# Fitting a helical minibinder to ATP synthase subunit delta

This site on ATP synthase subunit delta from Eubacteriales posed a mixed chemical problem. A largely nonpolar patch on the target (Y8, A11, L71, F75 and V78) lay among acidic side chains (E7, E14, E18, D19, E65 and D70), so a binder had to cover a greasy surface while accommodating the charges around it.

Target sequence: MTNVGREYAIALFEAAYEDGSLDAVREDLTEIRKLLKKEPDYISFLMNPGIPKEERLDSLSEAFEDNVEDLLYSFLAVMATNNHMNEFFTAAKEFEKMYEDYKKISFAVITSAVKLTDEEKRKIVTRLRKVTGKAISPIYKVDESIIGGITVTCDGKFFDGSVVRNLKNIKEVIS

Starting binder: DEEEEAEELEETALEILDLAEEFFEKVMAKLEEEVEEAEDDEEKQEELEELMERLMRSFVKDSIRFLRWVREQARELRQ

This is the structural model for those sequences.
């Protein structure tokens, strides 16, 4: 009745989102999916009740524990402990759908010293859309104490009123 | 021996997860009985199924976080 694989995916996604590790978890999950597709007997091994659970989990640890995000390894171990590894591919597929939807929208908090006009709001959103390549969901705040007139926080990154200078600084850190 | 203590901690955590899963399955089984008892009440069936989905999601998320926290503690012992 319930979609077990989907519930596992939602649980993983929420945990990774709260931890700020969505990108890393998605990258590692993609690699694990490829590996397990090539080794279908391994999932059968992890689900075999004739093998002690400790032995199954030791194998999982040897294969993945040091090679993947810590949260993702714990997800695999929980899935194995609960005898739900048969749902792994469904969970991975649902996680990817949620990840793709997440990447389509950026949330932006735009703080200004004075209330922005509708034209100013449109210009800011248009620039953010060009910079991020994503749809923008803006939240506007007024804080008369800020220096520089406008600040923007988008996807956890901060841009102040001198966006050009800050973009240059960001490029130097990344390179 | 710190390695032995770390292994015992991890094994205990898995035993706790097994017990928690047994309890969770009993809760889910009772909810499945209530879905069957509401056979002609589609609204009640939908409410129960949504509750079951939320409980499953919460149980899985809590389990993942508990195990990761235990593994962090075990690594601290091994240092």
């Amino acid at each position: 009745m319930t979609n077990v694989g989907r519930e596992y995916a939602i649980a993983l996604f929420e945990a990774a989102y709260e931890d700020g590790s969505l990108d890393a978890v998605r990258e590692d999950l993609t690699e694990i999916r490829k590996l397990l597709k090539k080794e279908p007997d391994y999932i059968s091994f992890l689900m075999n009740p004739g093998i002690p659970k400790e032995e199954r989990l030791d194998s999982l640890s040897e294969a993945f524990e040091d090679n993947v995000e810590d949260l993702l390894y714990s997800f695999l171990a929980v899935m194995a402990t609960n005898n739900h590894m048969n749902e792994f591919f469904t969970a991975a597929k649902e996680f990817e759908k949620m990840y793709e939807d997440y990447k389509k929208i950026s949330f932006a908090v735009i703080t200004s010293a004075v209330k922005l006009t509708d034209e100013e709001k449109r210009k800011i959103v248009t620039r953010l859309r060009k910079v991020t390549g994503k749809a923008i969901s803006p939240i506007y705040k007024v804080d008369e104490s800020i220096i520089g007139g406008i600040t923007v926080t988008c996807d956890g990154k901060f841009f102040d009123g001198s966006v050009v200078r800050n973009l240059k600084n960001i490029k130097e850190v990344i390179s | 021996d710190e390695e032995e203590e770390a292994e015992e901690l991890e094994e205990t955590a898995l035993e706790i997860l097994d017990l928690a899963e047994e309890f969770f399955e009993k809760v889910m089984a009772k909810l499945e009985e209530e879905v069957e008892e509401a056979e002609d009440d589609e609204e009640k069936q939908e409410e129960l199924e949504e509750l079951m989905e939320r409980l499953m999601r919460s149980f899985v998320k809590d389990s993942i976080r508990f195990l990761r926290w235990v593994r962090e503690q075990a690594r601290e012992l091994r240092q």

The 79-residue binder engaged the site mainly through its second helix, with a few contacts from the first. All structures and binding outcomes here came from computation, not experiment. Each design was compared with the parent sequence, meaning the best one up to that point, and all substitutions were in the binder.

## Design 1: E49→Q and R68→A

With E49→Q and R68→A, predicted affinity was essentially unchanged, and the parent sequence was kept. On the second helix, E49 had touched target M1, whereas glutamine found no stable partner. R68 had formed a salt bridge with target D19 and rested against target D70 and L71. Alanine gave these up, though its backbone hydrogen-bonded to target S74. The arginine therefore seemed dispensable, at least in this pairing.

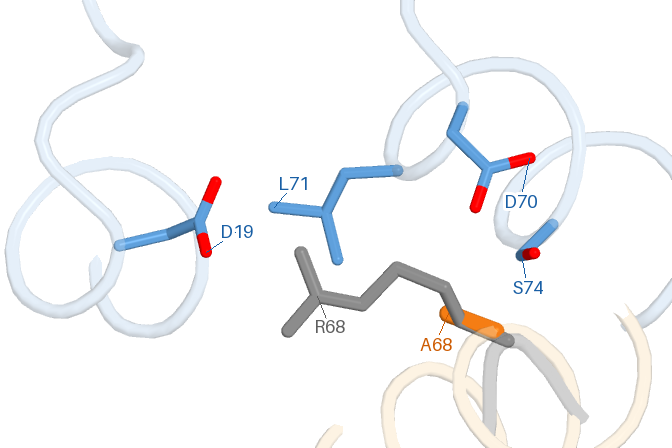
R68→A beside target D19, D70, L71 and S74, with the old side chain in gray, the new one in orange and target residues in blue. In every panel, a dashed line is a polar contact in that particular model; the description keeps to bonds found in a majority of the models.

## Design 2: F59→L and K61→M

Combining F59→L with K61→M was predicted to be deleterious. Both sat on the second helix. F59 had only grazed target N82, and leucine made no lasting contact. Methionine preserved the lysine's contacts with target A11 and E14 but could not form its salt bridges to target E14 and E18. The lost charge was a plausible cause, although the pair did not isolate it.

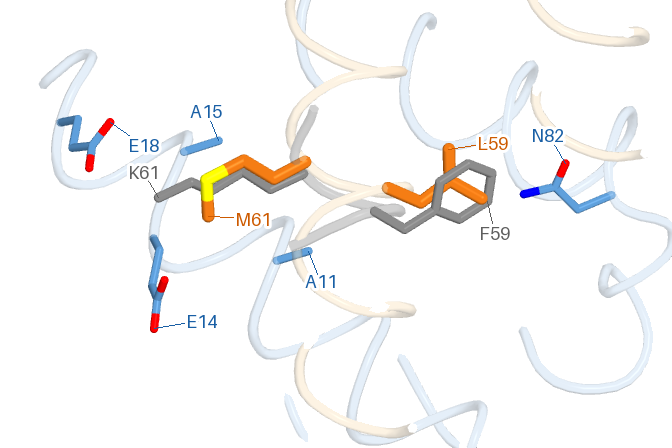
K61→M and F59→L with target A11, E14, A15, E18 and N82.

## Design 3: K61→V and I64→N

Predicted affinity fell sharply with K61→V and I64→N. The model could not place this binder reliably, so its new contacts were unknown. In the parent sequence, I64 had nestled among target L71, S74, F75 and V78. Asparagine would bring a polar amide to that mostly oily surface while valine removed the charge at 61, and either could have contributed.

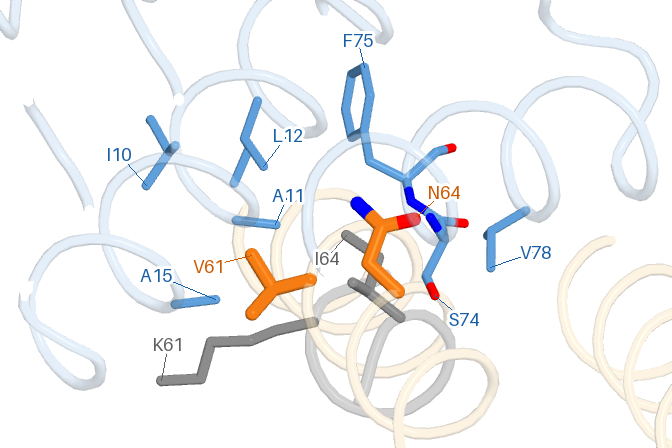
I64→N and K61→V laid onto the parent's pose, near target A11, L12, F75 and V78.

## Design 4: L17→F and V60→E

The design carrying L17→F and V60→E ranked far worse and had no dependable binding geometry. L17, on the first helix, had just brushed target T81, while V60, on the second, had lain against target Y8 and A11. Burying a carboxylate there, close to target E7, would probably be costly, but the bulkier phenylalanine could not be excluded as a cause.

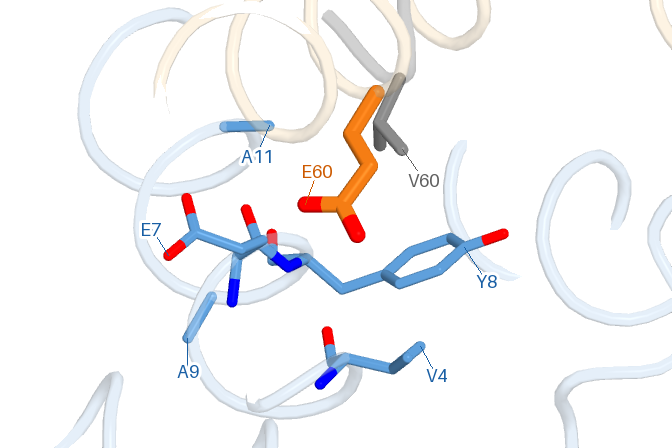
V60→E laid onto the parent's pose, with target V4, E7, Y8 and A11.

## Design 5: I64→P, R68→D and R75→F

Together, I64→P, R68→D and R75→F were expected to reduce affinity greatly. No trustworthy complex emerged, but each substitution carried a chemical risk. Proline could disrupt the second helix where it met the nonpolar patch, aspartate would face the like charges of target D19 and D70, and phenylalanine could not replace R75's salt bridge to target D70.

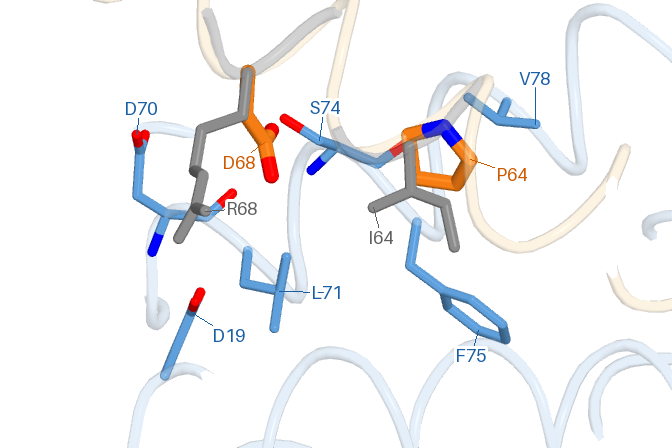
I64→P and R68→D laid onto the parent's pose, beside target D19, D70, L71, F75 and V78.

## Design 6: K61→I

On its own, K61→I lowered predicted affinity. Like methionine, isoleucine still touched target A11 and E14 but lost the salt bridges to target E14 and E18. Binder I64 and L67 also lost contact with target S74 and V78, respectively. This single substitution suggested that hydrocarbon contact was not enough at 61 and that the lysine's charged tip mattered.

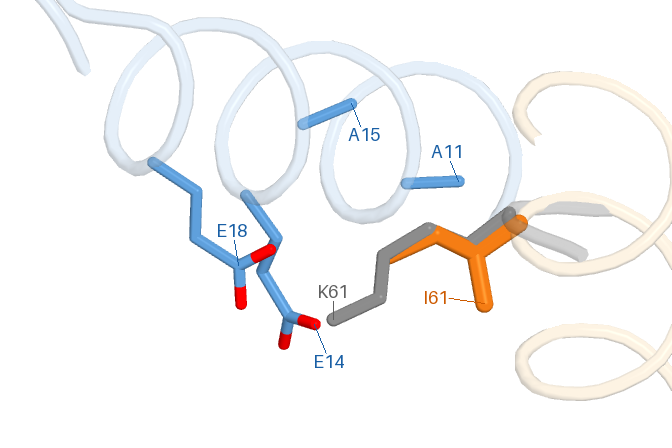
K61→I with target A11, E14, A15 and E18.

## Design 7: E11→L, F59→L and R71→E

Predicted affinity was lower with E11→L, F59→L and R71→E. Leucine at 11 removed a like-charge pairing with target E54 on the first helix, and leucine at 59 again had no stable partner. Late in the second helix, R71 had formed salt bridges with target E65 and D70 and hydrogen bonds to target S74 and the D70 backbone. Glutamate traded these for an unfavorable approach to target E65, probably outweighing any relief at 11.

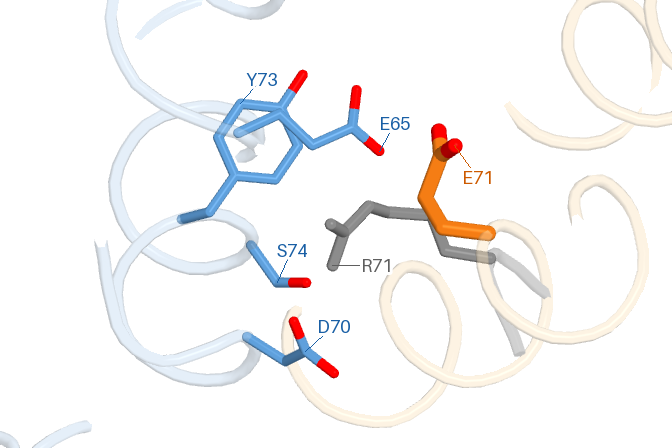
R71→E among target E65, D70, Y73 and S74.

## Design 8: E21→H and R68→H

Predicted affinity rose with E21→H and R68→H, and this design became the parent sequence. On the first helix, H21 kept the glutamate's contact with target N82 and added a hydrogen bond to it. H68 replaced the salt bridge with hydrogen bonds to target D19 and D70 while still lying against target D70 and L71. Histidine's compact, hydrogen-bonding ring appeared to suit these polar edges, but neither substitution could be credited alone.

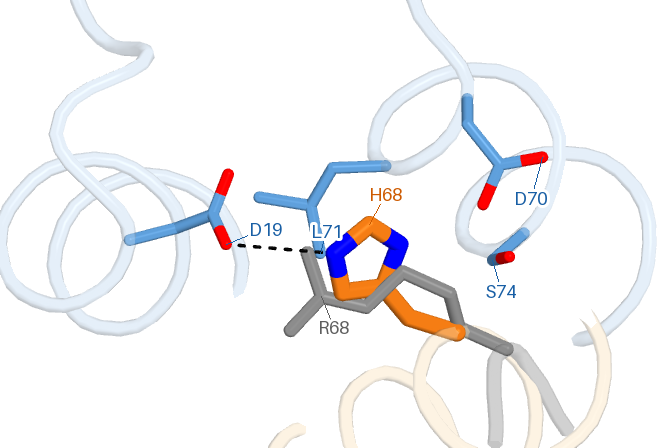
R68→H with target D19, D70, L71 and S74.

## Design 9: V60→A

The single substitution V60→A ranked worse. Valine had reached both target Y8 and A11, whereas alanine reached only Y8, and binder H21 lost its hydrogen bond to target N82. The smaller side chain probably left the nonpolar patch less well covered in this parent sequence.

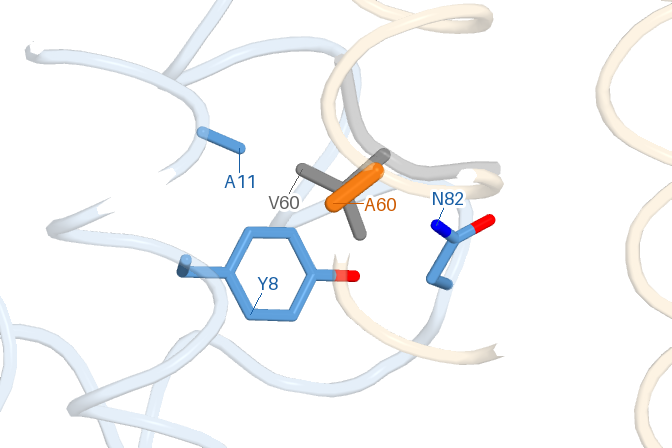
V60→A with target Y8, A11 and N82.

## Design 10: L17→R

L17→R was expected to reduce affinity. Leucine had only skimmed target V78 and T81, and arginine made firmer contact with T81. However, the neighboring binder D18 lost its salt bridge to target K53, and binder R71 lay less closely against target D70. The long, charged side chain may have disturbed how the first helix sat.

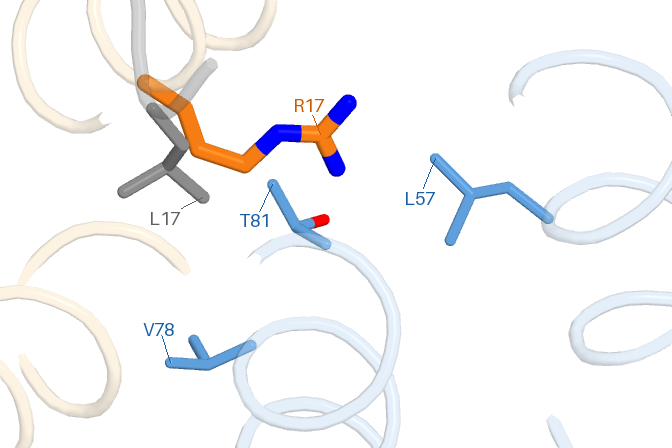
L17→R near target L57, V78 and T81.

## Design 11: L67→Y

Predicted affinity fell with L67→Y. Leucine had touched target S74 from the second helix, and tyrosine extended to target A77 as well. Binder R71 regained hydrogen bonds to target S74 and the D70 backbone, but binder H21 and H68 lost theirs to target N82 and D19, and binder I64 left target A11. The larger ring apparently gained local contact at the expense of fit elsewhere.

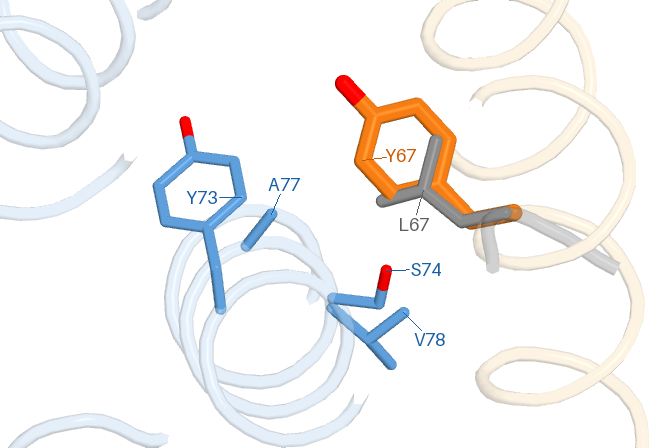
L67→Y with target Y73, S74, A77 and V78.

## Design 12: L17→E, L67→M and R71→Y

The combination of L17→E, L67→M and R71→Y was predicted to be deleterious. E17 touched target T81 and hydrogen-bonded to target N82, M67 shifted from target S74 to V78, and Y71 lay against target Y73, S74 and A77. Yet the salt bridges to target E65 and D70 disappeared, as did the hydrogen bonds from binder H21 and H68. The new contacts seemingly failed to repay those polar losses.

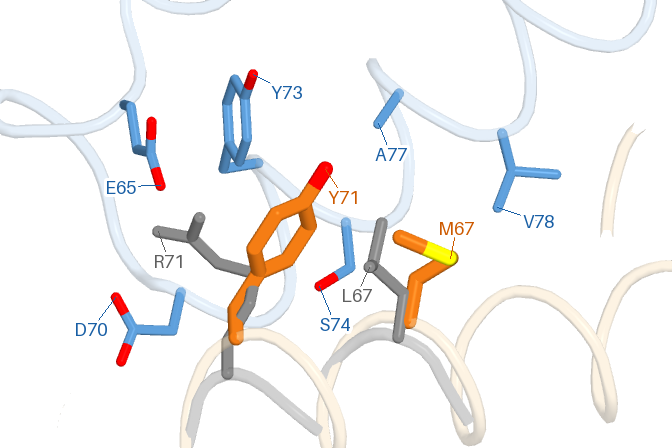
R71→Y and L67→M with target E65, D70, Y73, S74, A77 and V78.

## Design 13: E53→N

E53→N was predicted to be beneficial and was carried forward. On the second helix, E53 had pressed against target E7, bringing negative charges together. Neutral asparagine preserved the contact without that repulsion, and binder R57 settled against target E7 too. Relief of the charge conflict was the likeliest explanation.

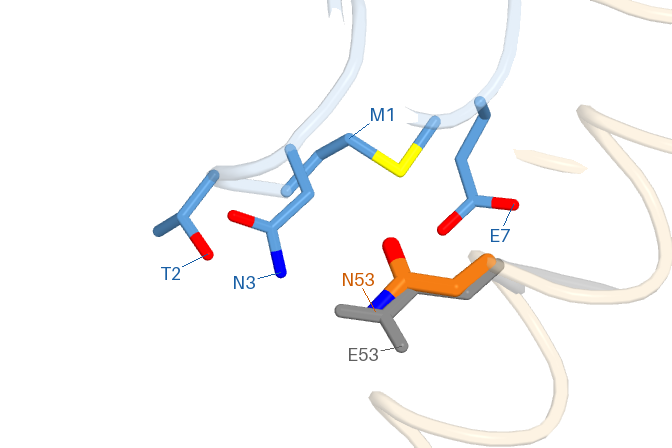
E53→N beside target M1, T2, N3 and E7.

## Design 14: E5→I, M56→I and V60→A

Predicted affinity was higher with E5→I, M56→I and V60→A, so all three entered the parent sequence. Position 5, on the first helix, made no persistent target contact before or after. M56 had touched target M1 and E7, whereas isoleucine touched target E7 and Y8. A60 again kept target Y8 and lost A11.

Since V60→A had ranked worse alone, its companions or the new background probably offset it. Branched I56, a helical turn away, may have supplied bulk beside target Y8, but no design tested that separately.

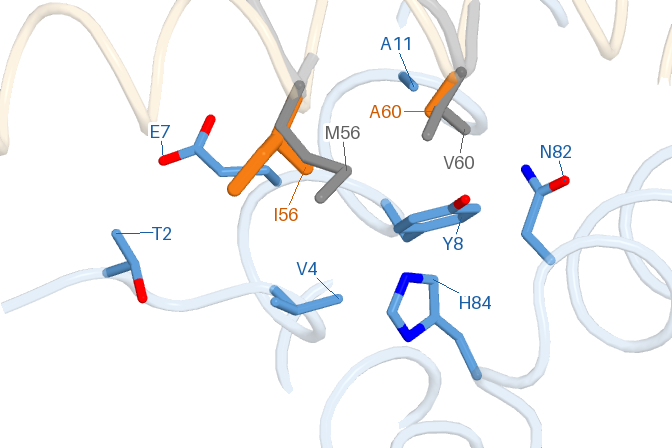
M56→I and V60→A with target T2, V4, E7, Y8 and A11.

## Design 15: F59→I and I64→L

With F59→I and I64→L, predicted affinity dropped steeply. Isoleucine at 59 lost the faint contact with target N82. Leucine at 64 kept target L71 and F75, gained L12 and S74, and lost V78. Binder I56 also left target Y8, binder K61 lost its salt bridge to target E18, and binder H68 lost its hydrogen bond to target D19. Altered branching at 64 may have shifted the helix, though the contacts did not fully explain so large a drop, and the loss of F59 could have contributed.

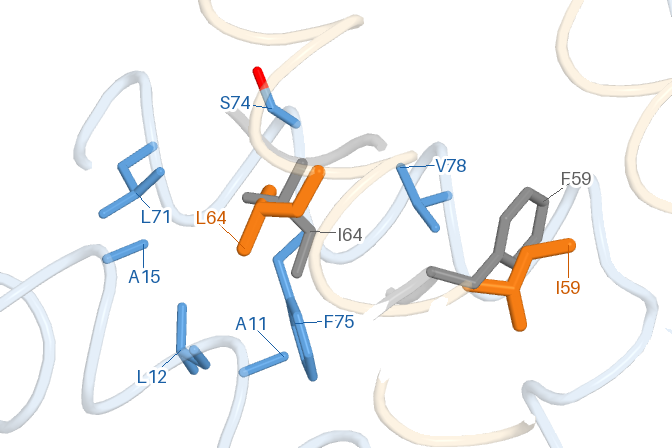
I64→L and F59→I with target A11, L12, L71, S74, F75 and V78.

## What this target wants from a binder

Design 14 was the best overall, carrying E5→I, E21→H, E53→N, M56→I, V60→A and R68→H. It ranked far better than the starting binder, and its interface was predicted with confidence.

Final binder: DEEEIAEELEETALEILDLAHEFFEKVMAKLEEEVEEAEDDEEKQEELEELMNRLIRSFAKDSIRFLHWVREQARELRQ

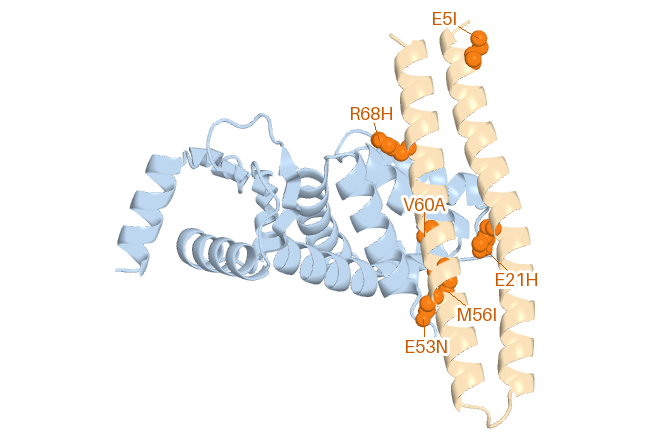
The final complex, with the target in pale blue, the binder in pale orange and side chains that differ from the start as orange spheres.

The predictions favored a nonpolar center on the binder's second helix: isoleucine at 64 against target L71, F75 and V78, and nonpolar residues at 56 and 60 against target Y8. Alanine at 60 appeared in a better design only alongside I56, I5 and N53. Leucine was preferred to tyrosine at binder 67 and to arginine at binder 17.

Around that center, they favored side chains that complemented the target's acids. These were binder K61 for target E14 and E18, binder R71 for target E65 and D70, and neutral binder N53 beside target E7. Binder H21 and H68, facing target N82 and target D19 and D70, were favored as a pair.

The changes to avoid, according to these predictions, were loss of positive charge at binder 61 or 71, acids facing target acids, and polar residues or proline in the nonpolar center. Every design that replaced F59 or I64 also ranked worse, although much of this evidence came from combined substitutions.